Biochemist: A phenylalanine on a loop stands out at this site on the SsgA family sporulation and cell division regulator from Streptomyces.

The target sequence is MTVHVETVLNVPLDDGRLMPTRMGIAAELTPTPGLVVFPKLIDLFDYDDTIWHVTHVATGRMLPIDFPTDAHASAYAAAVGDLADWTSPTPTIDVPALIARADVHDGTVHQRVLDALTRKEN

The starting binder, a 68-residue minibinder, is SDEEVIRIIQELARELVDIWDEYRKMTREEREEVVVKILRRLAGGSEELLRSAERIVFNMGKAASQQQ

Computed backbone of the complex, before any changes:
Amino acid sequence: MTVHVETVLNVPLDDGRLMPTRMGIAAELTPTPGLVVFPKLIDLFDYDDTIWHVTHVATGRMLPIDFPTDAHASAYAAAVGDLADWTSPTPTIDVPALIARADVHDGTVHQRVLDALTRKEN
Amino acid sequence: SDEEVIRIIQELARELVDIWDEYRKMTREEREEVVVKILRRLAGGSEELLRSAERIVFNMGKAASQQQ
Repeated sequence: MTVHVETVLNVPLDDGRLMPTRMGIAAELTPTPGLVVFPKLIDLFDYDDTIWHVTHVATGRMLPIDFPTDAHASAYAAAVGDLADWTSPTPTIDVPALIARADVHDGTVHQRVLDALTRKEN
Repeated sequence: SDEEVIRIIQELARELVDIWDEYRKMTREEREEVVVKILRRLAGGSEELLRSAERIVFNMGKAASQQQ
């Protein structure tokens, strides 16, 4: 079942600036209120449906984890429902716990996040 | 103005959600035609506004890949 939500996309202005803009998308609900899933947006024409993301509705920001299907992404969203109040625009998130649960659901954490966690441990 | 162009692009996205099930089944050429038709209506007869919105919408994919 698809619903209308807003996500933040960067709009490339003529002067070269990227303007963060809330834009409507068709997303799938998950068992966790406040989290939805949709495929990776290339632009308003194309999606890459081999990559699925979990997005926090209140902020329009995606979690930095790639999932191979909507079912994987949705199961992850269900599994992390107790890690934060996802209906809040300012959730307090246990980021290490969030990242640690990605493997169980075949999620691939974005490298920049893994690099940042390694830097903090040093 | 930049604000007016952004508002038009937001309205475009909203309309595409309303027709999403049909839109995603279209060919790329058909999707481009739909997008231009909607943008022309939203621009309200302003060729400058239409041209600016088209340029931005058709360039979004390139900008996204440069964010990698």

Structural biologist: That is the target's F45, and the binder meets it and the nearby strands with three helices. Every structure and outcome here is a prediction, untested by experiment.

Biochemist: What does the first trial, L to V at position 12 of the binder, do?

Structural biologist: The predicted effect is neutral. Both side chains rest against target L44 from helix 1, so a smaller hydrophobe seems adequate. The starting design remains the baseline, our best so far.

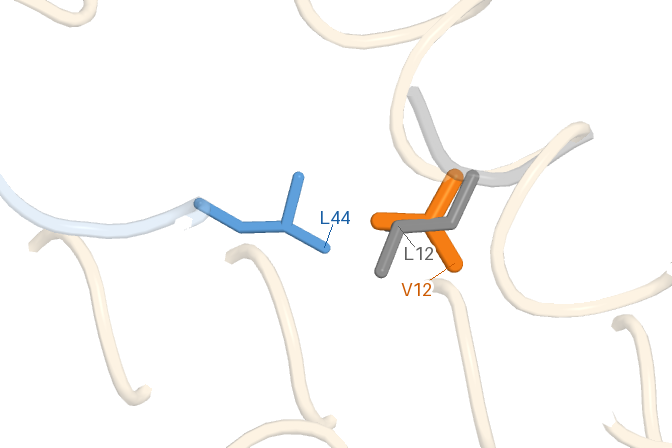
L to V at position 12 beside target L44, with the old side chain gray, the new one orange and target residues blue. Each close-up shows one of several predicted models, with close polar atoms joined by dashes; only those that persist from model to model count as bonds in the text.

Biochemist: And D to A at position 2, with R to K at position 55?

Structural biologist: The pair is predicted to weaken binding and is dropped. Alanine gives up a salt bridge to target R17, though it also escapes the like charge of target D15. Lysine, on helix 3, keeps the bridge to target D14. Lost contact at position 2 may matter, but neither replacement is isolated.

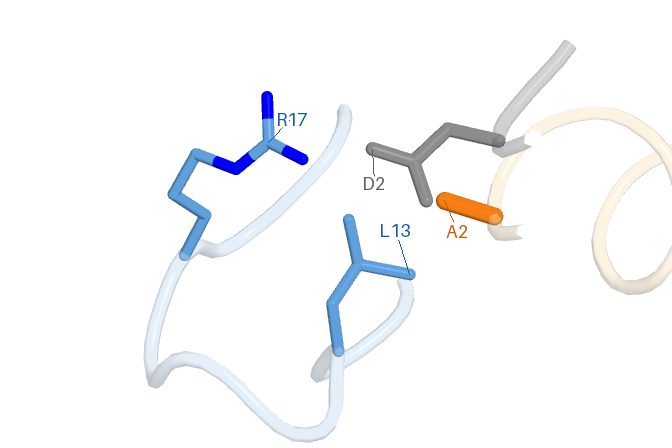
D to A at position 2, with target L13 and R17.

Biochemist: What about S to L at position 65 and Q to F at position 67?

Structural biologist: Together they are predicted to stabilize the complex, and they enter the baseline. Neither polar residue has a lasting target contact, whereas leucine meets target L41 and phenylalanine target M62. The binder also shifts, bringing its I9, L12 and A13 against target F45. Extra hydrophobic burial is a plausible cause, with the credit shared.

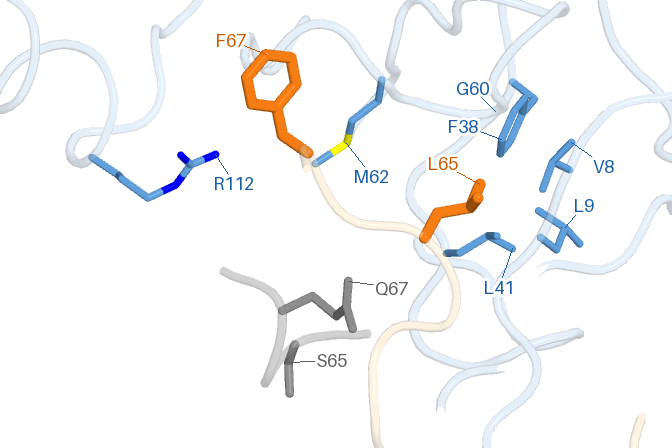
Q to F at position 67 and S to L at position 65, the old binder overlaid on the new pose, with target residues including L41 and M62.

Biochemist: How does A to P at position 13 fare?

Structural biologist: It is far inferior by the score. Alanine lies against target M23 and F45, but with proline no reliable binding arrangement emerges. Proline lacks the amide hydrogen a helix needs, so it probably distorts helix 1.

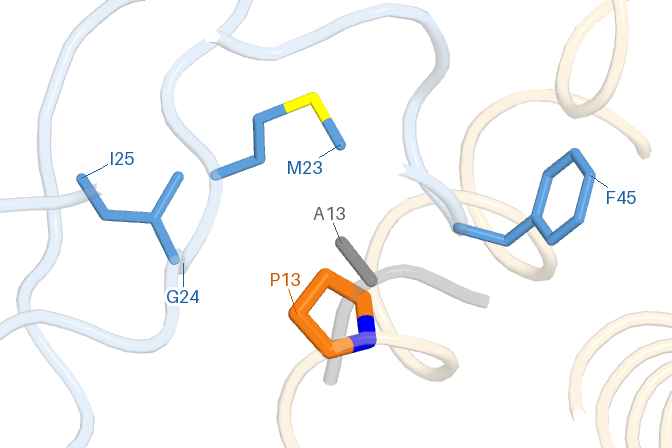
A to P at position 13, with target M23, G24, I25 and F45.

Biochemist: Suppose we take K to T at position 62 and L to S at position 65?

Structural biologist: The score hardly moves, and the baseline stands. Position 62 loses a faint touch on target I42, while serine leaves target L41 and only grazes L18. The leucine therefore looks dispensable, at least alongside threonine.

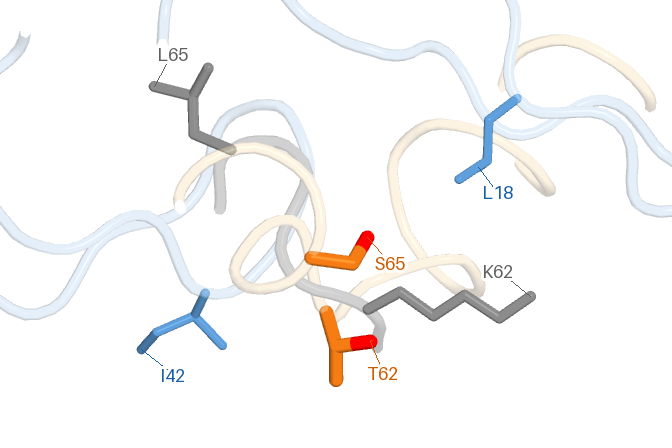
L to S at position 65 and K to T at position 62, the old binder overlaid on the new pose, with target L18 and I42.

Biochemist: What happens with D to Y at position 2?

Structural biologist: Predicted binding is essentially unchanged, so aspartate stays. Tyrosine trades the salt bridge to target R17 for packing against target L13. Either contact may serve, and the earlier alanine offers neither.

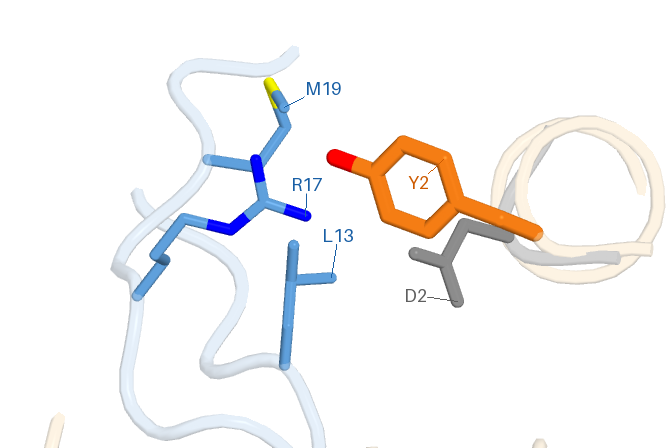
D to Y at position 2, with target L13, R17 and M19.

Biochemist: And A to G at position 63?

Structural biologist: That is computed to be neutral and is not kept. In this pose neither residue holds on to the target. Binder L65 picks up target D43 and L44, without evident benefit.

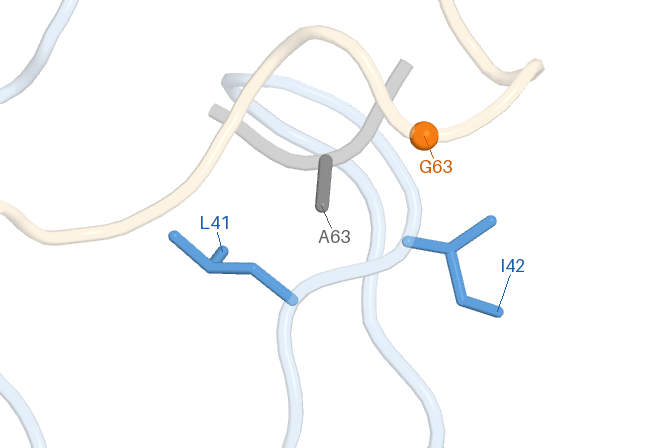
A to G at position 63, with target L41 and I42.

Biochemist: What comes of A to S at position 13?

Structural biologist: It is predicted to strengthen binding and joins the baseline. Serine keeps the packing on target M23 and F45 and adds a hydrogen bond to the backbone of target G24. A small hydroxyl plausibly satisfies a polar group on that strand without crowding it. Binder R14 also gains a salt bridge to target E6.

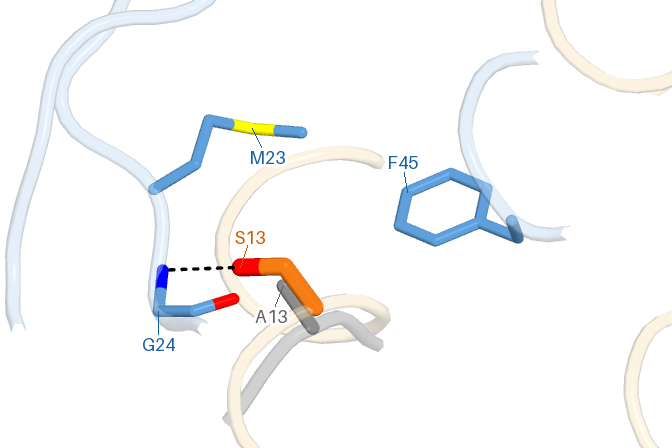
A to S at position 13, with target M23, G24 and F45.

Biochemist: Does Q to N at position 68 matter?

Structural biologist: The predicted effect is negligible, so glutamine remains. This terminal residue moves from target L9 to M62, while binder F67 takes up L9. The tail seems to have interchangeable resting places.

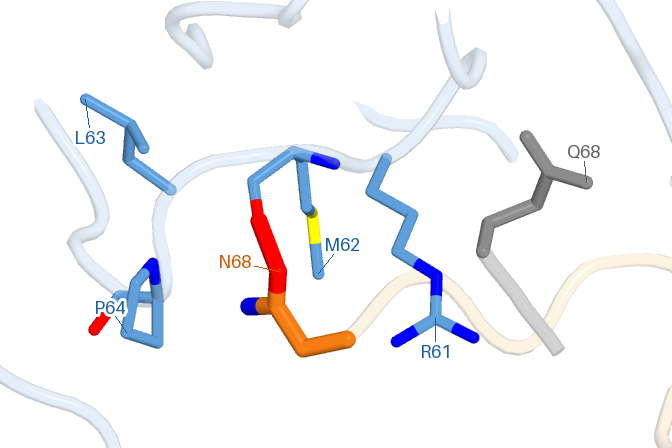
Q to N at position 68, the old binder overlaid on the new pose, with target R61, M62, L63 and P64.

Biochemist: And N to D at position 59?

Structural biologist: This replacement is computed to be favorable and is carried forward. Neither side chain on helix 3 engages the target steadily, so direct contacts do not explain it. Elsewhere, binder I6, R14 and M60 gain packing on target T21, H4 and L13 respectively, which may reflect subtly different seating.

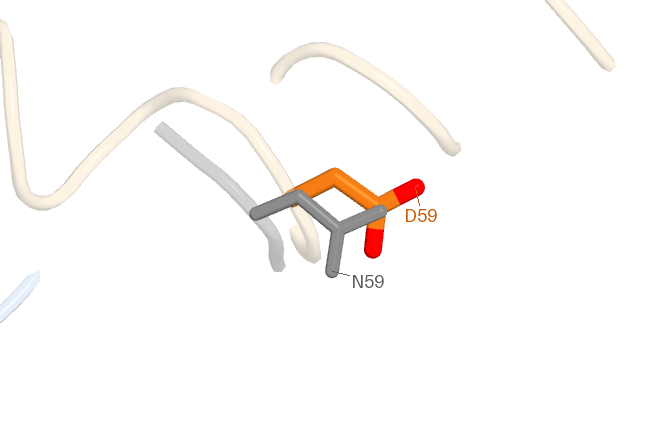
N to D at position 59, with no target residue near enough to draw.

Biochemist: How about V to I at position 5 with R to K at position 51?

Structural biologist: They are level with the baseline by the score and are set aside. Both replacements preserve the chemistry, and neither position has a sustained target contact before or after.

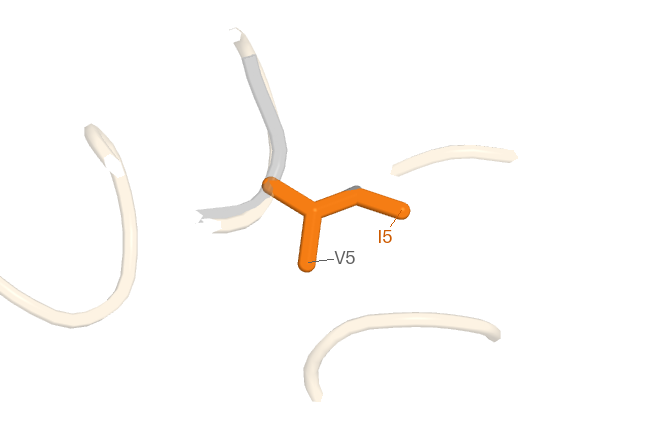
V to I at position 5, with no target residue within drawing range.

Biochemist: What of I to V at position 6 and E to L at position 54?

Structural biologist: Predicted stability stays about the same, as does the baseline. The shorter valine loses target L13 but retains M19 and T21, which apparently suffices. Position 54 makes no regular contact either way.

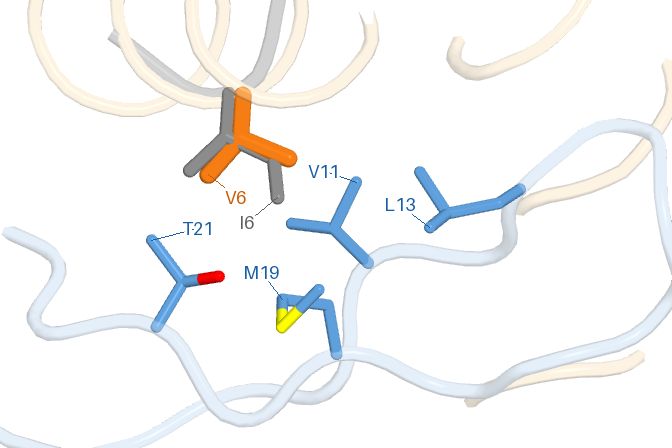
I to V at position 6, with target V11, L13, M19 and T21.

Biochemist: And I to L at position 9?

Structural biologist: It is computed to make little difference, and isoleucine stays. Leucine still reaches target V11 and F45 but lets go of M23, so this hydrophobic patch seems to tolerate a different branching.

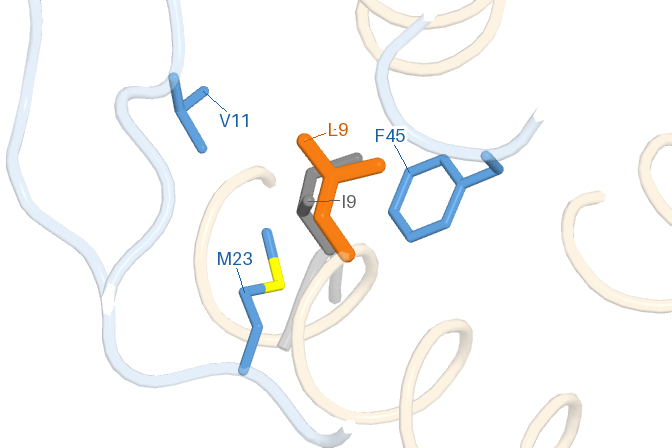
I to L at position 9, with target V11, M23 and F45.

Biochemist: What if I to L at position 9 comes with V to A at position 57?

Structural biologist: That combination is predicted to destabilize the complex and is discarded. Of the target's V11, M23 and F45, position 9 now keeps only F45. Alanine on helix 3 still touches that ring, but with less surface than valine. Since leucine alone is neutral, I suspect the alanine or the pairing.

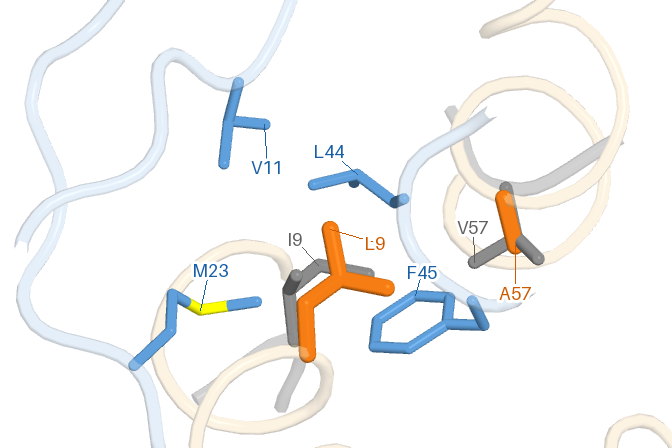
I to L at position 9 and V to A at position 57, with target V11, M23, L44 and F45.

Biochemist: Where does M to I at position 60 lead?

Structural biologist: The predicted effect is negative, so methionine remains. It spans target P12 and L13, whereas isoleucine reaches only P12. The longer, flexible chain probably fits this stretch better.

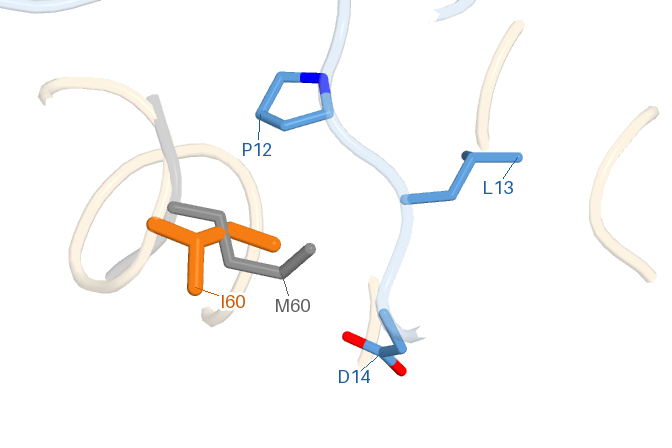
M to I at position 60, with target P12, L13 and D14.

Biochemist: And I to L at position 9 with A to R at position 64?

Structural biologist: They are computed to be strongly unfavorable and are not adopted. Alanine sits against target P12, while arginine merely brushes N10. Leucine leaves the usual patch for target L44, and binder R14 loses target H4 and E6. Given leucine's neutrality alone, the bulky, charged arginine likely unseats the binder, perhaps jointly with it.

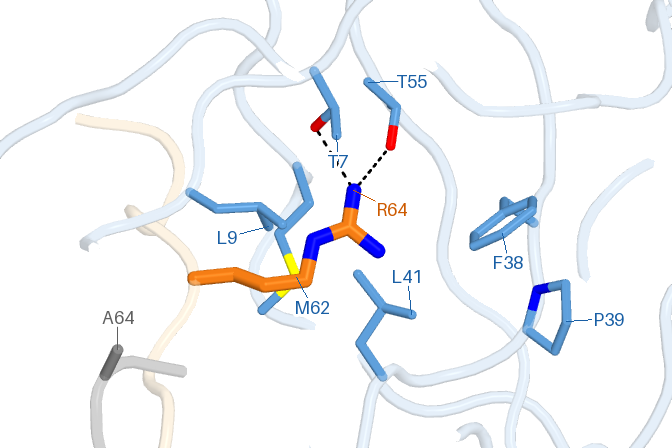
A to R at position 64, the old binder overlaid on the new pose, with target residues including L9, F38 and L41.

Biochemist: What does Q to M at position 68 bring?

Structural biologist: Predicted binding is much the same, and the baseline holds. Methionine leaves target L9 for a patch including L63, P91 and I93, and the backbone hydrogen bonds to target M62 and R112. Losses elsewhere, such as binder A64 leaving target P12, may offset this.

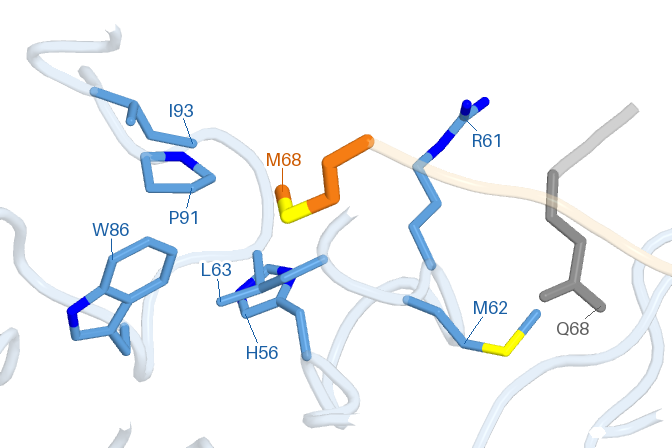
Q to M at position 68, the old binder overlaid on the new pose, with target residues including M62, L63, P91 and I93.

Biochemist: Which design is best overall?

Structural biologist: The one carrying S13, D59, L65 and F67. It is far superior to the start by the score, and its interface is predicted with confidence.

Its sequence is SDEEVIRIIQELSRELVDIWDEYRKMTREEREEVVVKILRRLAGGSEELLRSAERIVFDMGKAALQFQ

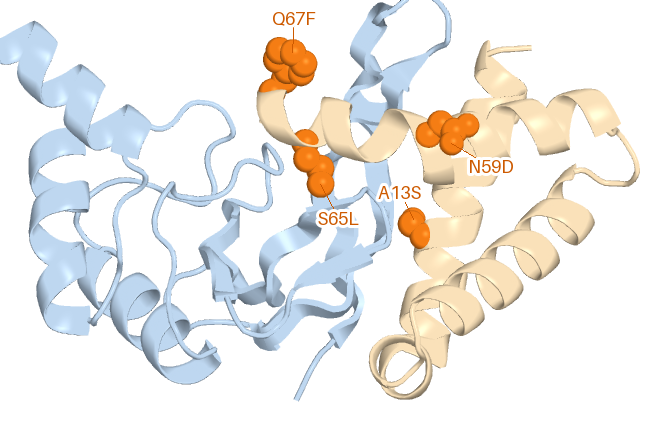
The final complex, with the target pale blue, the binder pale orange and side chains that differ from the start as orange spheres.

Biochemist: So what does this target want from a binder?

Structural biologist: The predictions favor hydrophobic side chains around target F45, supplied by binder I9, L12, L16 and V57, and a small hydrogen-bonding serine at position 13 facing target G24. They favor a long methionine at 60 across target P12 and L13, and probably a small residue at 64. Aspartate at 59 helps for unclear reasons, and the hydrophobic pair at 65 and 67 helps jointly, though the leucine may be optional.

The modelled interface also uses binder I6 on target M19 and T21, V17 and W20 around target A26, and salt bridges to target E6, D14, R17, D46 and D49, though most of these go untested individually. The predictions argue against proline at 13 and isoleucine at 60 and, less certainly because they come in pairs, against arginine at 64 and alanine at 2 or 57.